The binder, an antibody Fv, covers a patch on a RING-type domain-containing protein from Paramecium. The patch takes in one face of a long helix, a neighbouring loop that mixes cysteines with polar residues, and a short helix beyond it. Every structure here is a prediction, and every verdict on binding is inferred from those structures, with nothing measured.

Target sequence: MIQIVEERSEGQQSQQFGIDEAISRRWDEVANQLRQEIQQLERQMWQNNVDRMFQKGNGVPKKYLQKLKQMKMGKSNRQCSICCNQFEKDELIIQLPCKHIYHKFCVESWLQNSTKCPNCRADVLEELRGLEK

Starting Fv: VH: EVQLQESGPSLVKPSQTLSLTCSVTGDSITNGNWSWIRKFPGNKLEYMGYITYDGGADYHPSLKSRISITRDTSKNQYYLQLNSVTTEDTATYYCARTSSYYWGQGTSVTVSS VL: DIVLTQSPATLSVTPGDSVSLSCRASQSIGRLLHWYQQKSHESPRLLIKYASTSLSGIPSRFSGSGSGTDFTLSINSVETEDFGMYFCQQKFGFLKTFGGGTKLEIK

A model of the two together, with the target as the first chain:
Amino acid sequence: MIQIVEERSEGQQSQQFGIDEAISRRWDEVANQLRQEIQQLERQMWQNNVDRMFQKGNGVPKKYLQKLKQMKMGKSNRQCSICCNQFEKDELIIQLPCKHIYHKFCVESWLQNSTKCPNCRADVLEELRGLEK
Amino acid sequence: EVQLQESGPSLVKPSQTLSLTCSVTGDSITNGNWSWIRKFPGNKLEYMGYITYDGGADYHPSLKSRISITRDTSKNQYYLQLNSVTTEDTATYYCARTSSYYWGQGTSVTVSS
Amino acid sequence: DIVLTQSPATLSVTPGDSVSLSCRASQSIGRLLHWYQQKSHESPRLLIKYASTSLSGIPSRFSGSGSGTDFTLSINSVETEDFGMYFCQQKFGFLKTFGGGTKLEIK
Repeated sequence: MIQIVEERSEGQQSQQFGIDEAISRRWDEVANQLRQEIQQLERQMWQNNVDRMFQKGNGVPKKYLQKLKQMKMGKSNRQCSICCNQFEKDELIIQLPCKHIYHKFCVESWLQNSTKCPNCRADVLEELRGLEK
Repeated sequence: EVQLQESGPSLVKPSQTLSLTCSVTGDSITNGNWSWIRKFPGNKLEYMGYITYDGGADYHPSLKSRISITRDTSKNQYYLQLNSVTTEDTATYYCARTSSYYWGQGTSVTVSS
Repeated sequence: DIVLTQSPATLSVTPGDSVSLSCRASQSIGRLLHWYQQKSHESPRLLIKYASTSLSGIPSRFSGSGSGTDFTLSINSVETEDFGMYFCQQKFGFLKTFGGGTKLEIK
């Protein structure tokens, strides 16, 4: 094996750099693999929640939906877990009492058939009724 | 304004890998989620999958065994690889921002011997 | 999982006619449906988001309605530039399923 560097120290640096680069590539591969597995699990959980959402009972009455905190989204890399789309700047979003955020129309569609936060399962209707007291 | 442009071969032989590039201008690809969509002859649209701002990808289950979506943030590009193509993969391929507000112009790919 | 059925497959009309295009979901999707227009040799163009909200710059003759499983795109007084394909797309989750499309053509 020929050392490809100009100097002996560069040869050592080049060899160590090659090892560091190989380790870095393995970490990137592992990270991508783990990311994909996490996304698969999130998709499965989301699908189970969708199947349950439209087969279950009453949601949040419209008068309480109107009490939810609305705002316009700033620039963000975050996504709505209901539609799995990134939030775009200036889109209407709703923050639930538990602080999770969603596109306005996504969470309003969700809350027609469920009183629970899609992420943490906090009871949105119970929290909104508590504000009346 | 965000703009997307597809590039790649217009003809691919069966059993080969289709490789397409989407070049993005007007924003960094680390600031969004990016998708591939195709339109078959007969005007049917299929959502193929997407890559997230941090590099994760998710795919339509029917394609999962042979699709890969990757990116190069230094070039502000993301890529589609579709392995083992058949004539059924003949389509116009679009890149798009996952919000569906920004689409590329599309690139036509024919899979033929 | 969620199947979108668009009808009719083809709609032949004369400019000036008013038309309605149907999209039916196999299960309720609330308001999570978008409508797209695609003319020959162009990419799809988003017309209506969340069943009924028009994007800025979309002519007022386009309107959307519906919730749950039944959705309608209406075009009042069709103009010659309106001919082309129309697709609905559901927005639940990562599988952003498209309907089969309706071709609006001149009669």

HC and LC mark the binder's heavy and light chains, each numbered sequentially rather than by an antibody scheme. At the start, LC Phe92 lies against a largely hydrophobic surface that includes target Trp46, Val50 and Phe54, while LC Gly93 and LC Lys96 hydrogen-bond to the backbone of the target loop. HC Asp58 and HC Arg97 form salt bridges with target Arg43 and Glu88, respectively.

## Variant 1: HC 98 and LC 30

HC Thr98→Tyr with LC Gly30→Tyr is predicted to impair binding severely. Originally the threonine, in CDR-H3, only brushes target Asn85, and the glycine, in CDR-L1, grazes target Ser109 and Gln112. The variant cannot be placed reliably on the target. Two large rings may be more than these sites can hold, but neither mutation can be blamed individually.

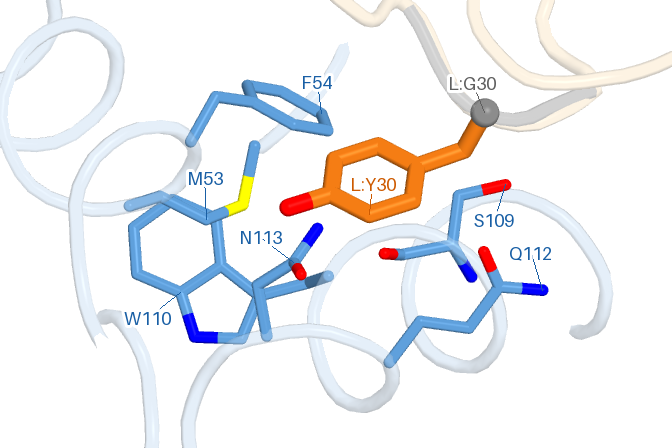
LC Gly30→Tyr overlaid on the earlier pose near target Phe54, Ser109, Trp110 and Gln112, with the old side chain gray, the new one orange and target residues blue. The close-ups each come from a single predicted structure, whose polar contacts are dashed; a bond that most other predictions lack is treated as absent in the text.

## Variant 2: LC 29

With LC Ile29→Val, the design ranks worse than the running best, still the starting Fv. The isoleucine hardly reaches target Ser109, and the valine version has no dependable pose, so contacts don't explain the loss. This position often points inward to support CDR-L1, and removing a carbon could loosen the loop.

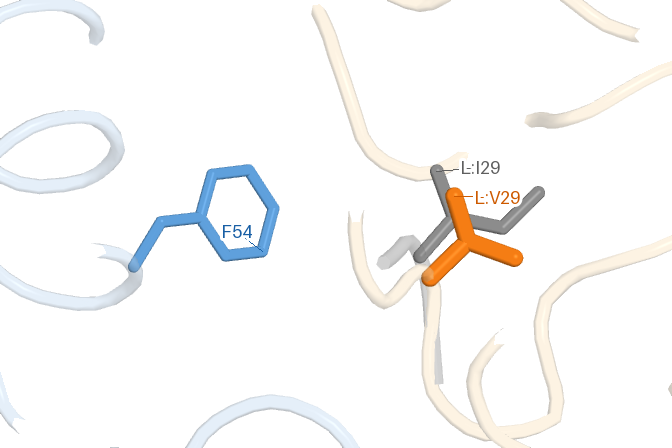
LC Ile29→Val, shown with target Phe54.

## Variant 3: LC 30

LC Gly30→Ser is predicted to be harmless, though no help either. The serine hydrogen-bonds to target Ser109, which the glycine only skirted, but neighbouring LC Arg31 loses its backbone hydrogen bond to that same residue. This looks like an even trade, and the running best stays.

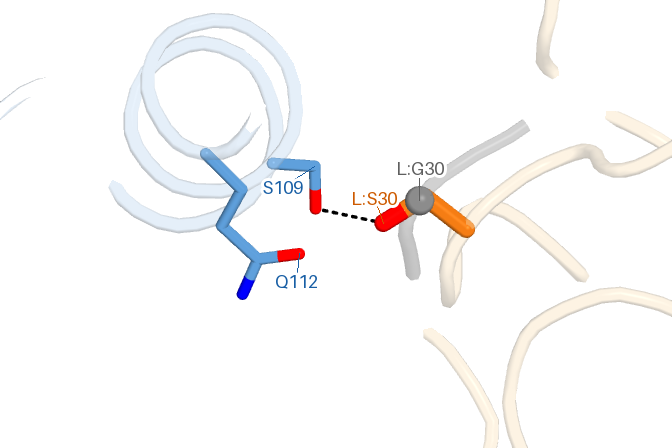
LC Gly30→Ser beside target Ser109 and Gln112.

## Variant 4: HC 32 and LC 94

For HC Gly32→Leu plus LC Phe94→Arg, the predicted effect is strongly negative. The CDR-H1 glycine has only glancing contact with target Asn77 and Gln86, whereas the CDR-L3 phenylalanine rests against target Arg43 and Cys84. No trustworthy pose emerges. Replacing that ring with a positive charge beside a target arginine is a plausible cause, although a leucine in polar surroundings could contribute too.

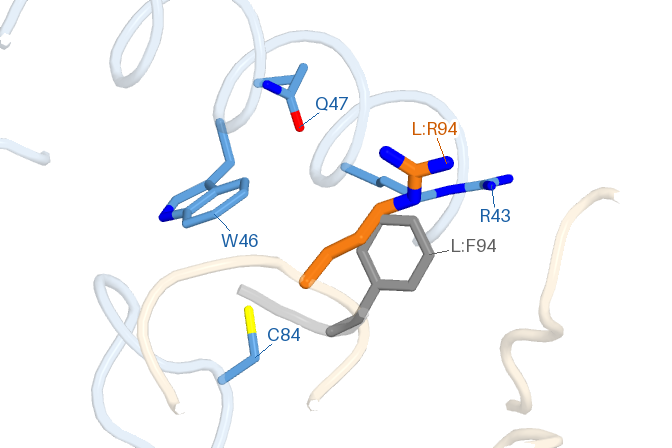
LC Phe94→Arg overlaid on the earlier pose, among target Arg43, Trp46, Gln47 and Cys84.

## Variant 5: HC 56

HC Gly56→Arg leaves predicted binding essentially unchanged. The CDR-H2 glycine sits at the fringe, near target Arg35 and Gln39, and the arginine reaches out to form a salt bridge with target Glu42. An exposed ion pair often repays little more than the cost of shedding water and immobilizing a long side chain, which may apply here. The mutation is not kept.

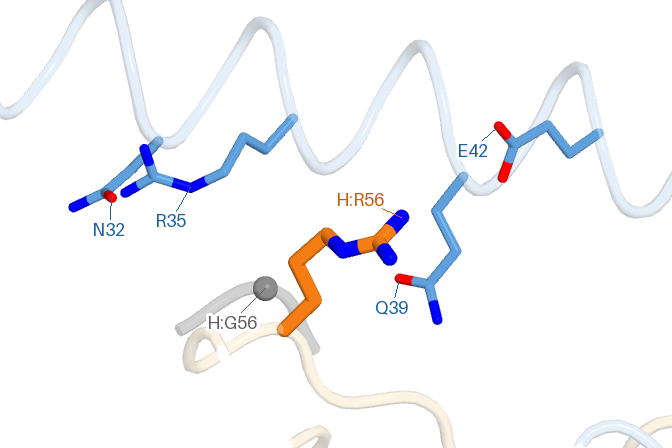
HC Gly56→Arg with target Asn32, Arg35, Gln39 and Glu42.

## Variant 6: HC 101 and LC 50

The modelled interface deteriorates sharply with HC Tyr101→Asn and LC Tyr50→Phe. HC Tyr101, in CDR-H3, has no consistent contact with the target, while LC Tyr50, in CDR-L2, leans against target Phe105. The variant's placement is too uncertain to read. Losing the LC hydroxyl might matter, or the HC ring might support the binder's own structure, and the pair doesn't separate these possibilities.

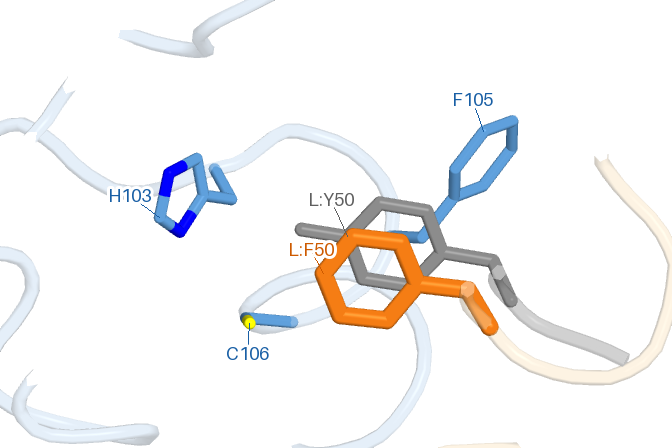
LC Tyr50→Phe overlaid on the earlier pose, next to target His103, Phe105 and Cys106.

## Variant 7: HC 101 and LC 92

Combining HC Tyr101→Asp with LC Phe92→Leu is predicted to be harmful. The CDR-L3 phenylalanine spreads across target Trp46, Val50, Met53, Phe54 and Ile82, and the variant yields no reliable pose for comparison. Leucine offers less hydrophobic surface, but this is also another loss involving a small polar replacement for HC Tyr101. Either could be responsible.

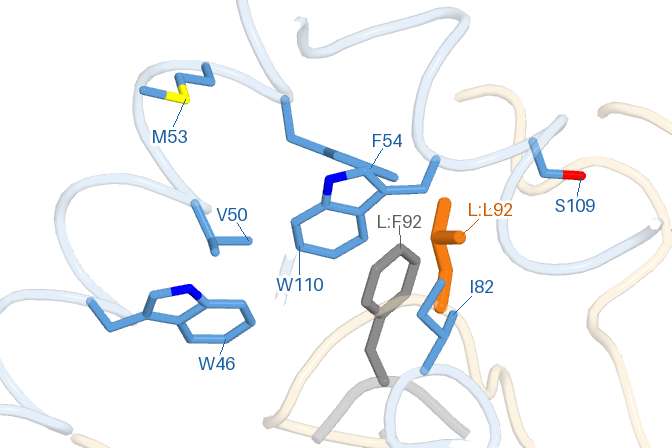
LC Phe92→Leu with target residues including Trp46, Val50, Met53, Phe54 and Ile82.

## Variant 8: LC 30 and LC 50

LC Gly30→Arg together with LC Tyr50→Lys ranks far worse. The glycine's light contact with target Ser109 and Gln112 and the tyrosine's packing against target Phe105 give way to an unresolved binding arrangement. Two long cations near LC Arg31 may suit this partly hydrophobic region poorly, and lysine lacks a flat ring to lay against a phenylalanine. Their separate effects are unknown.

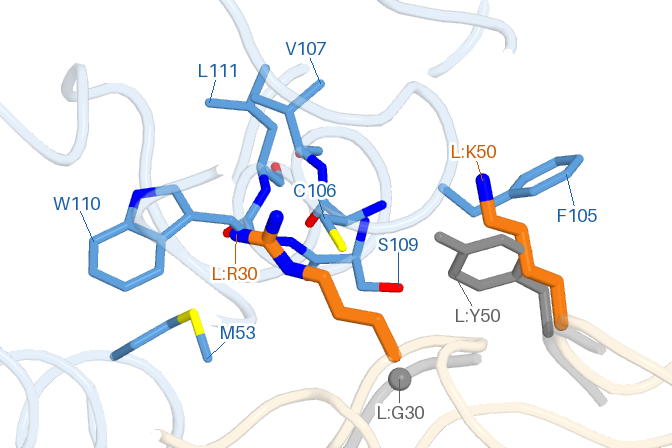
LC Gly30→Arg and LC Tyr50→Lys overlaid on the earlier pose, near target Phe105, Cys106, Ser109 and Trp110.

## Variant 9: HC 32

HC Gly32→Arg is predicted to improve binding. Where glycine only brushes target Asn77 and Gln86, arginine forms a salt bridge with target Glu88, already a partner of HC Arg97 and HC Ser99. Unlike the arginine tried at HC 56, this one joins an existing polar network, which may be why it pays off. The variant becomes the running best.

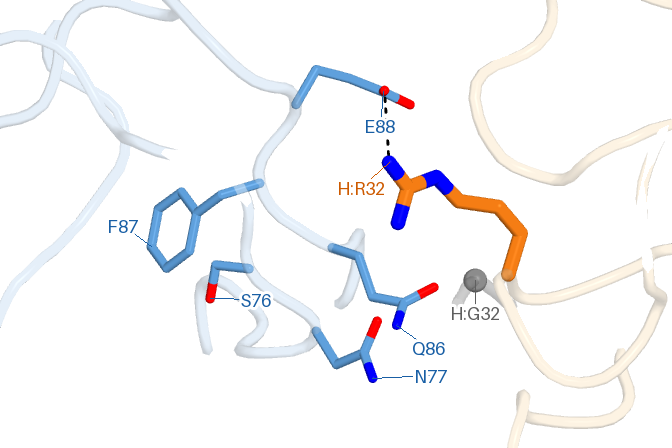
HC Gly32→Arg with target Ser76, Asn77, Gln86, Phe87 and Glu88.

## Variant 10: LC 93

The predicted effect of LC Gly93→Ser is negative. Glycine makes a backbone-to-backbone hydrogen bond with target Ile82, but serine keeps no lasting target contact, and LC Phe92 loses its packing against Ile82 as well. Even a small side chain seems to obstruct the close approach, or to disfavor the backbone shape it requires. Glycine stays.

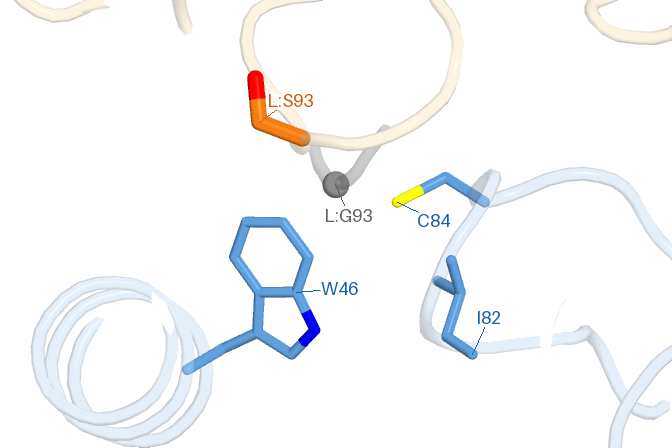
LC Gly93→Ser near target Trp46, Ile82 and Cys84.

## Variant 11: HC 53 and LC 92

HC Tyr53→Phe paired with LC Phe92→Leu ranks better than the running best. The CDR-H2 ring remains peripheral, going from faint contact with target Asn77 and Gln86 to Gln86 alone. The leucine keeps the phenylalanine's contacts with target Val50 and Phe54, gives up Trp46, Met53, Ile82 and Trp110, and adds packing against Asp51 and a backbone hydrogen bond to Gln47.

The whole pose shifts. HC Arg32 now lies against target Gln86, HC Ser99 gains packing with target Glu88, and the backbone hydrogen bond of HC Ala57 moves from target Gln39 to Gln40, while LC Gln27 leaves target Phe54. A smaller side chain at LC 92 may let the Fv settle differently, but neither mutation is tested alone. The same leucine appears in variant 7, with a different partner and background, so that loss does not rule it out. Both mutations are carried forward.

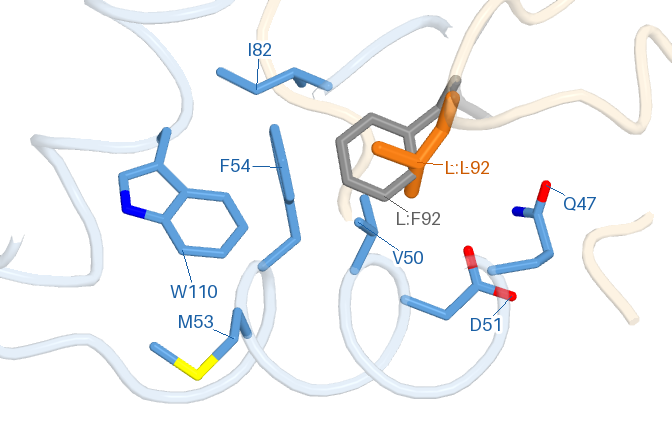
LC Phe92→Leu with target residues including Gln47, Val50, Asp51 and Phe54.

## Variant 12: LC 32 and LC 96

With LC Leu32→Ile and LC Lys96→Trp, the modelled interface improves. The CDR-L1 isoleucine contacts target Phe54 and Cys106, just as leucine does. In CDR-L3, tryptophan preserves the lysine's hydrogen bond to the backbone of target Cys83 and also covers target Cys84 and Asn85. An indole can donate a hydrogen bond while burying a broad, uncharged surface, which makes it the likelier contributor, although the pair cannot prove that.

Elsewhere, HC Phe53 comes to rest against target Asn77, LC Lys91 against Asn85 and LC Phe94 against Trp46. Lost are the HC Ala57 bond to target Gln40 and the packing of LC Gln27 with Gln55 and LC Leu92 with Asp51. Both mutations join the running best.

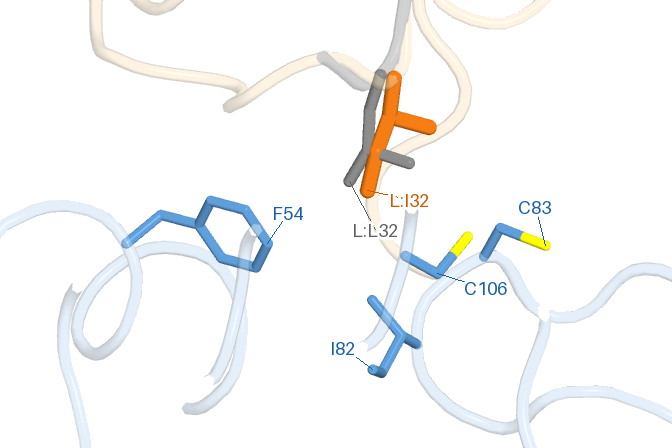
LC Leu32→Ile with target Phe54, Ile82, Cys83 and Cys106.

## Variant 13: HC 31 and LC 93

HC Asn31→Ser with LC Gly93→Leu is predicted to be very harmful. The CDR-H1 serine gains a backbone hydrogen bond to target Gln86, which the asparagine only grazes in the running best. The leucine, however, forfeits the glycine's backbone bond to target Ile82 and merely brushes Trp46, Gln47 and Ile82. HC Asp58 also loses its packing with target Arg43, LC Ile32 parts from target Phe54, and LC Gln27 loses a hydrogen bond to the backbone of target Asp51. Given variant 10, suspicion falls on the leucine.

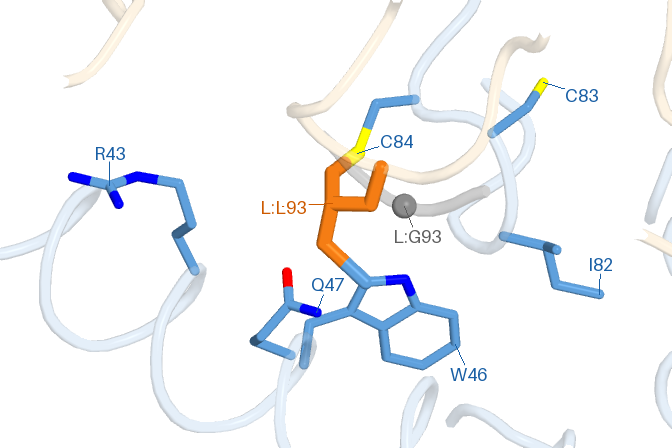
LC Gly93→Leu among target Arg43, Trp46, Gln47, Ile82, Cys83 and Cys84.

## Variant 14: LC 93

On its own, LC Gly93→Leu ranks far worse. The backbone bond to target Ile82 disappears, leaving slight contacts with target Gln47, Val50, Ile82 and Cys83. The pose shifts, and HC Asp58, LC Gln27 and LC Ile32 suffer the same losses as in variant 13. The leucine is therefore enough to cause a large drop without the HC mutation, probably by wedging apart two backbones that need to meet.

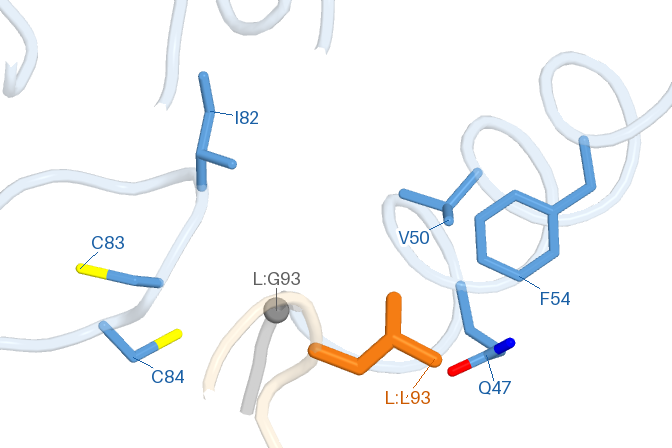
LC Gly93→Leu with target Gln47, Val50, Phe54, Ile82, Cys83 and Cys84.

## The resulting design

The best design overall is variant 12, which carries HC Gly32→Arg, HC Tyr53→Phe, LC Leu32→Ile, LC Phe92→Leu and LC Lys96→Trp. It ranks far better than the start, and its interface is predicted with confidence.

Final Fv: VH: EVQLQESGPSLVKPSQTLSLTCSVTGDSITNRNWSWIRKFPGNKLEYMGYITFDGGADYHPSLKSRISITRDTSKNQYYLQLNSVTTEDTATYYCARTSSYYWGQGTSVTVSS VL: DIVLTQSPATLSVTPGDSVSLSCRASQSIGRILHWYQQKSHESPRLLIKYASTSLSGIPSRFSGSGSGTDFTLSINSVETEDFGMYFCQQKLGFLWTFGGGTKLEIK

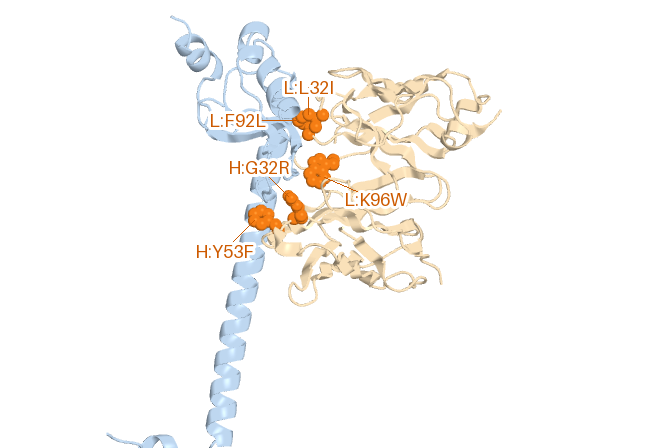
The whole final complex, with the target pale blue, the binder pale orange and side chains that differ from the start as orange spheres.

## What this target wants

The predictions favor a close fit between CDR-L3 and the target loop at Ile82 to Asn85. That means glycine at LC 93 for the backbone hydrogen bond, and a donor at LC 96, where tryptophan adds packing as well. On either side of the glycine, hydrophobic LC Leu92 meets target Val50 and Phe54, and aromatic LC Phe94 meets target Arg43, Trp46 and Cys84. LC Ile32 and LC Tyr50 extend the coverage to target Cys106 and Phe105, with the tyrosine also hydrogen-bonding to target His103.

On the HC side, the models favor polar and positive groups around target Gln86 and Glu88. HC Arg97 and HC Ser99 hold Glu88. HC Arg32, which first pairs with that glutamate, ends up lying against Gln86 and hydrogen-bonding to the backbone of target Ser76 and Phe87, so its value may lie in reach and hydrogen bonding as much as charge. Acidic HC Asp58 complements target Arg43, and basic LC Lys49 complements target Glu91.

The clearest things to avoid, by these predictions, are adding a side chain at LC 93 and shortening LC Ile29. Bulky residues at LC 30 or HC 98, arginine at LC 94, and replacements for LC Tyr50 or HC Tyr101 are suspect, though each appears only in paired mutations. A new polar contact at the rim, as at HC 56 or LC 30, is not enough by itself to improve predicted binding.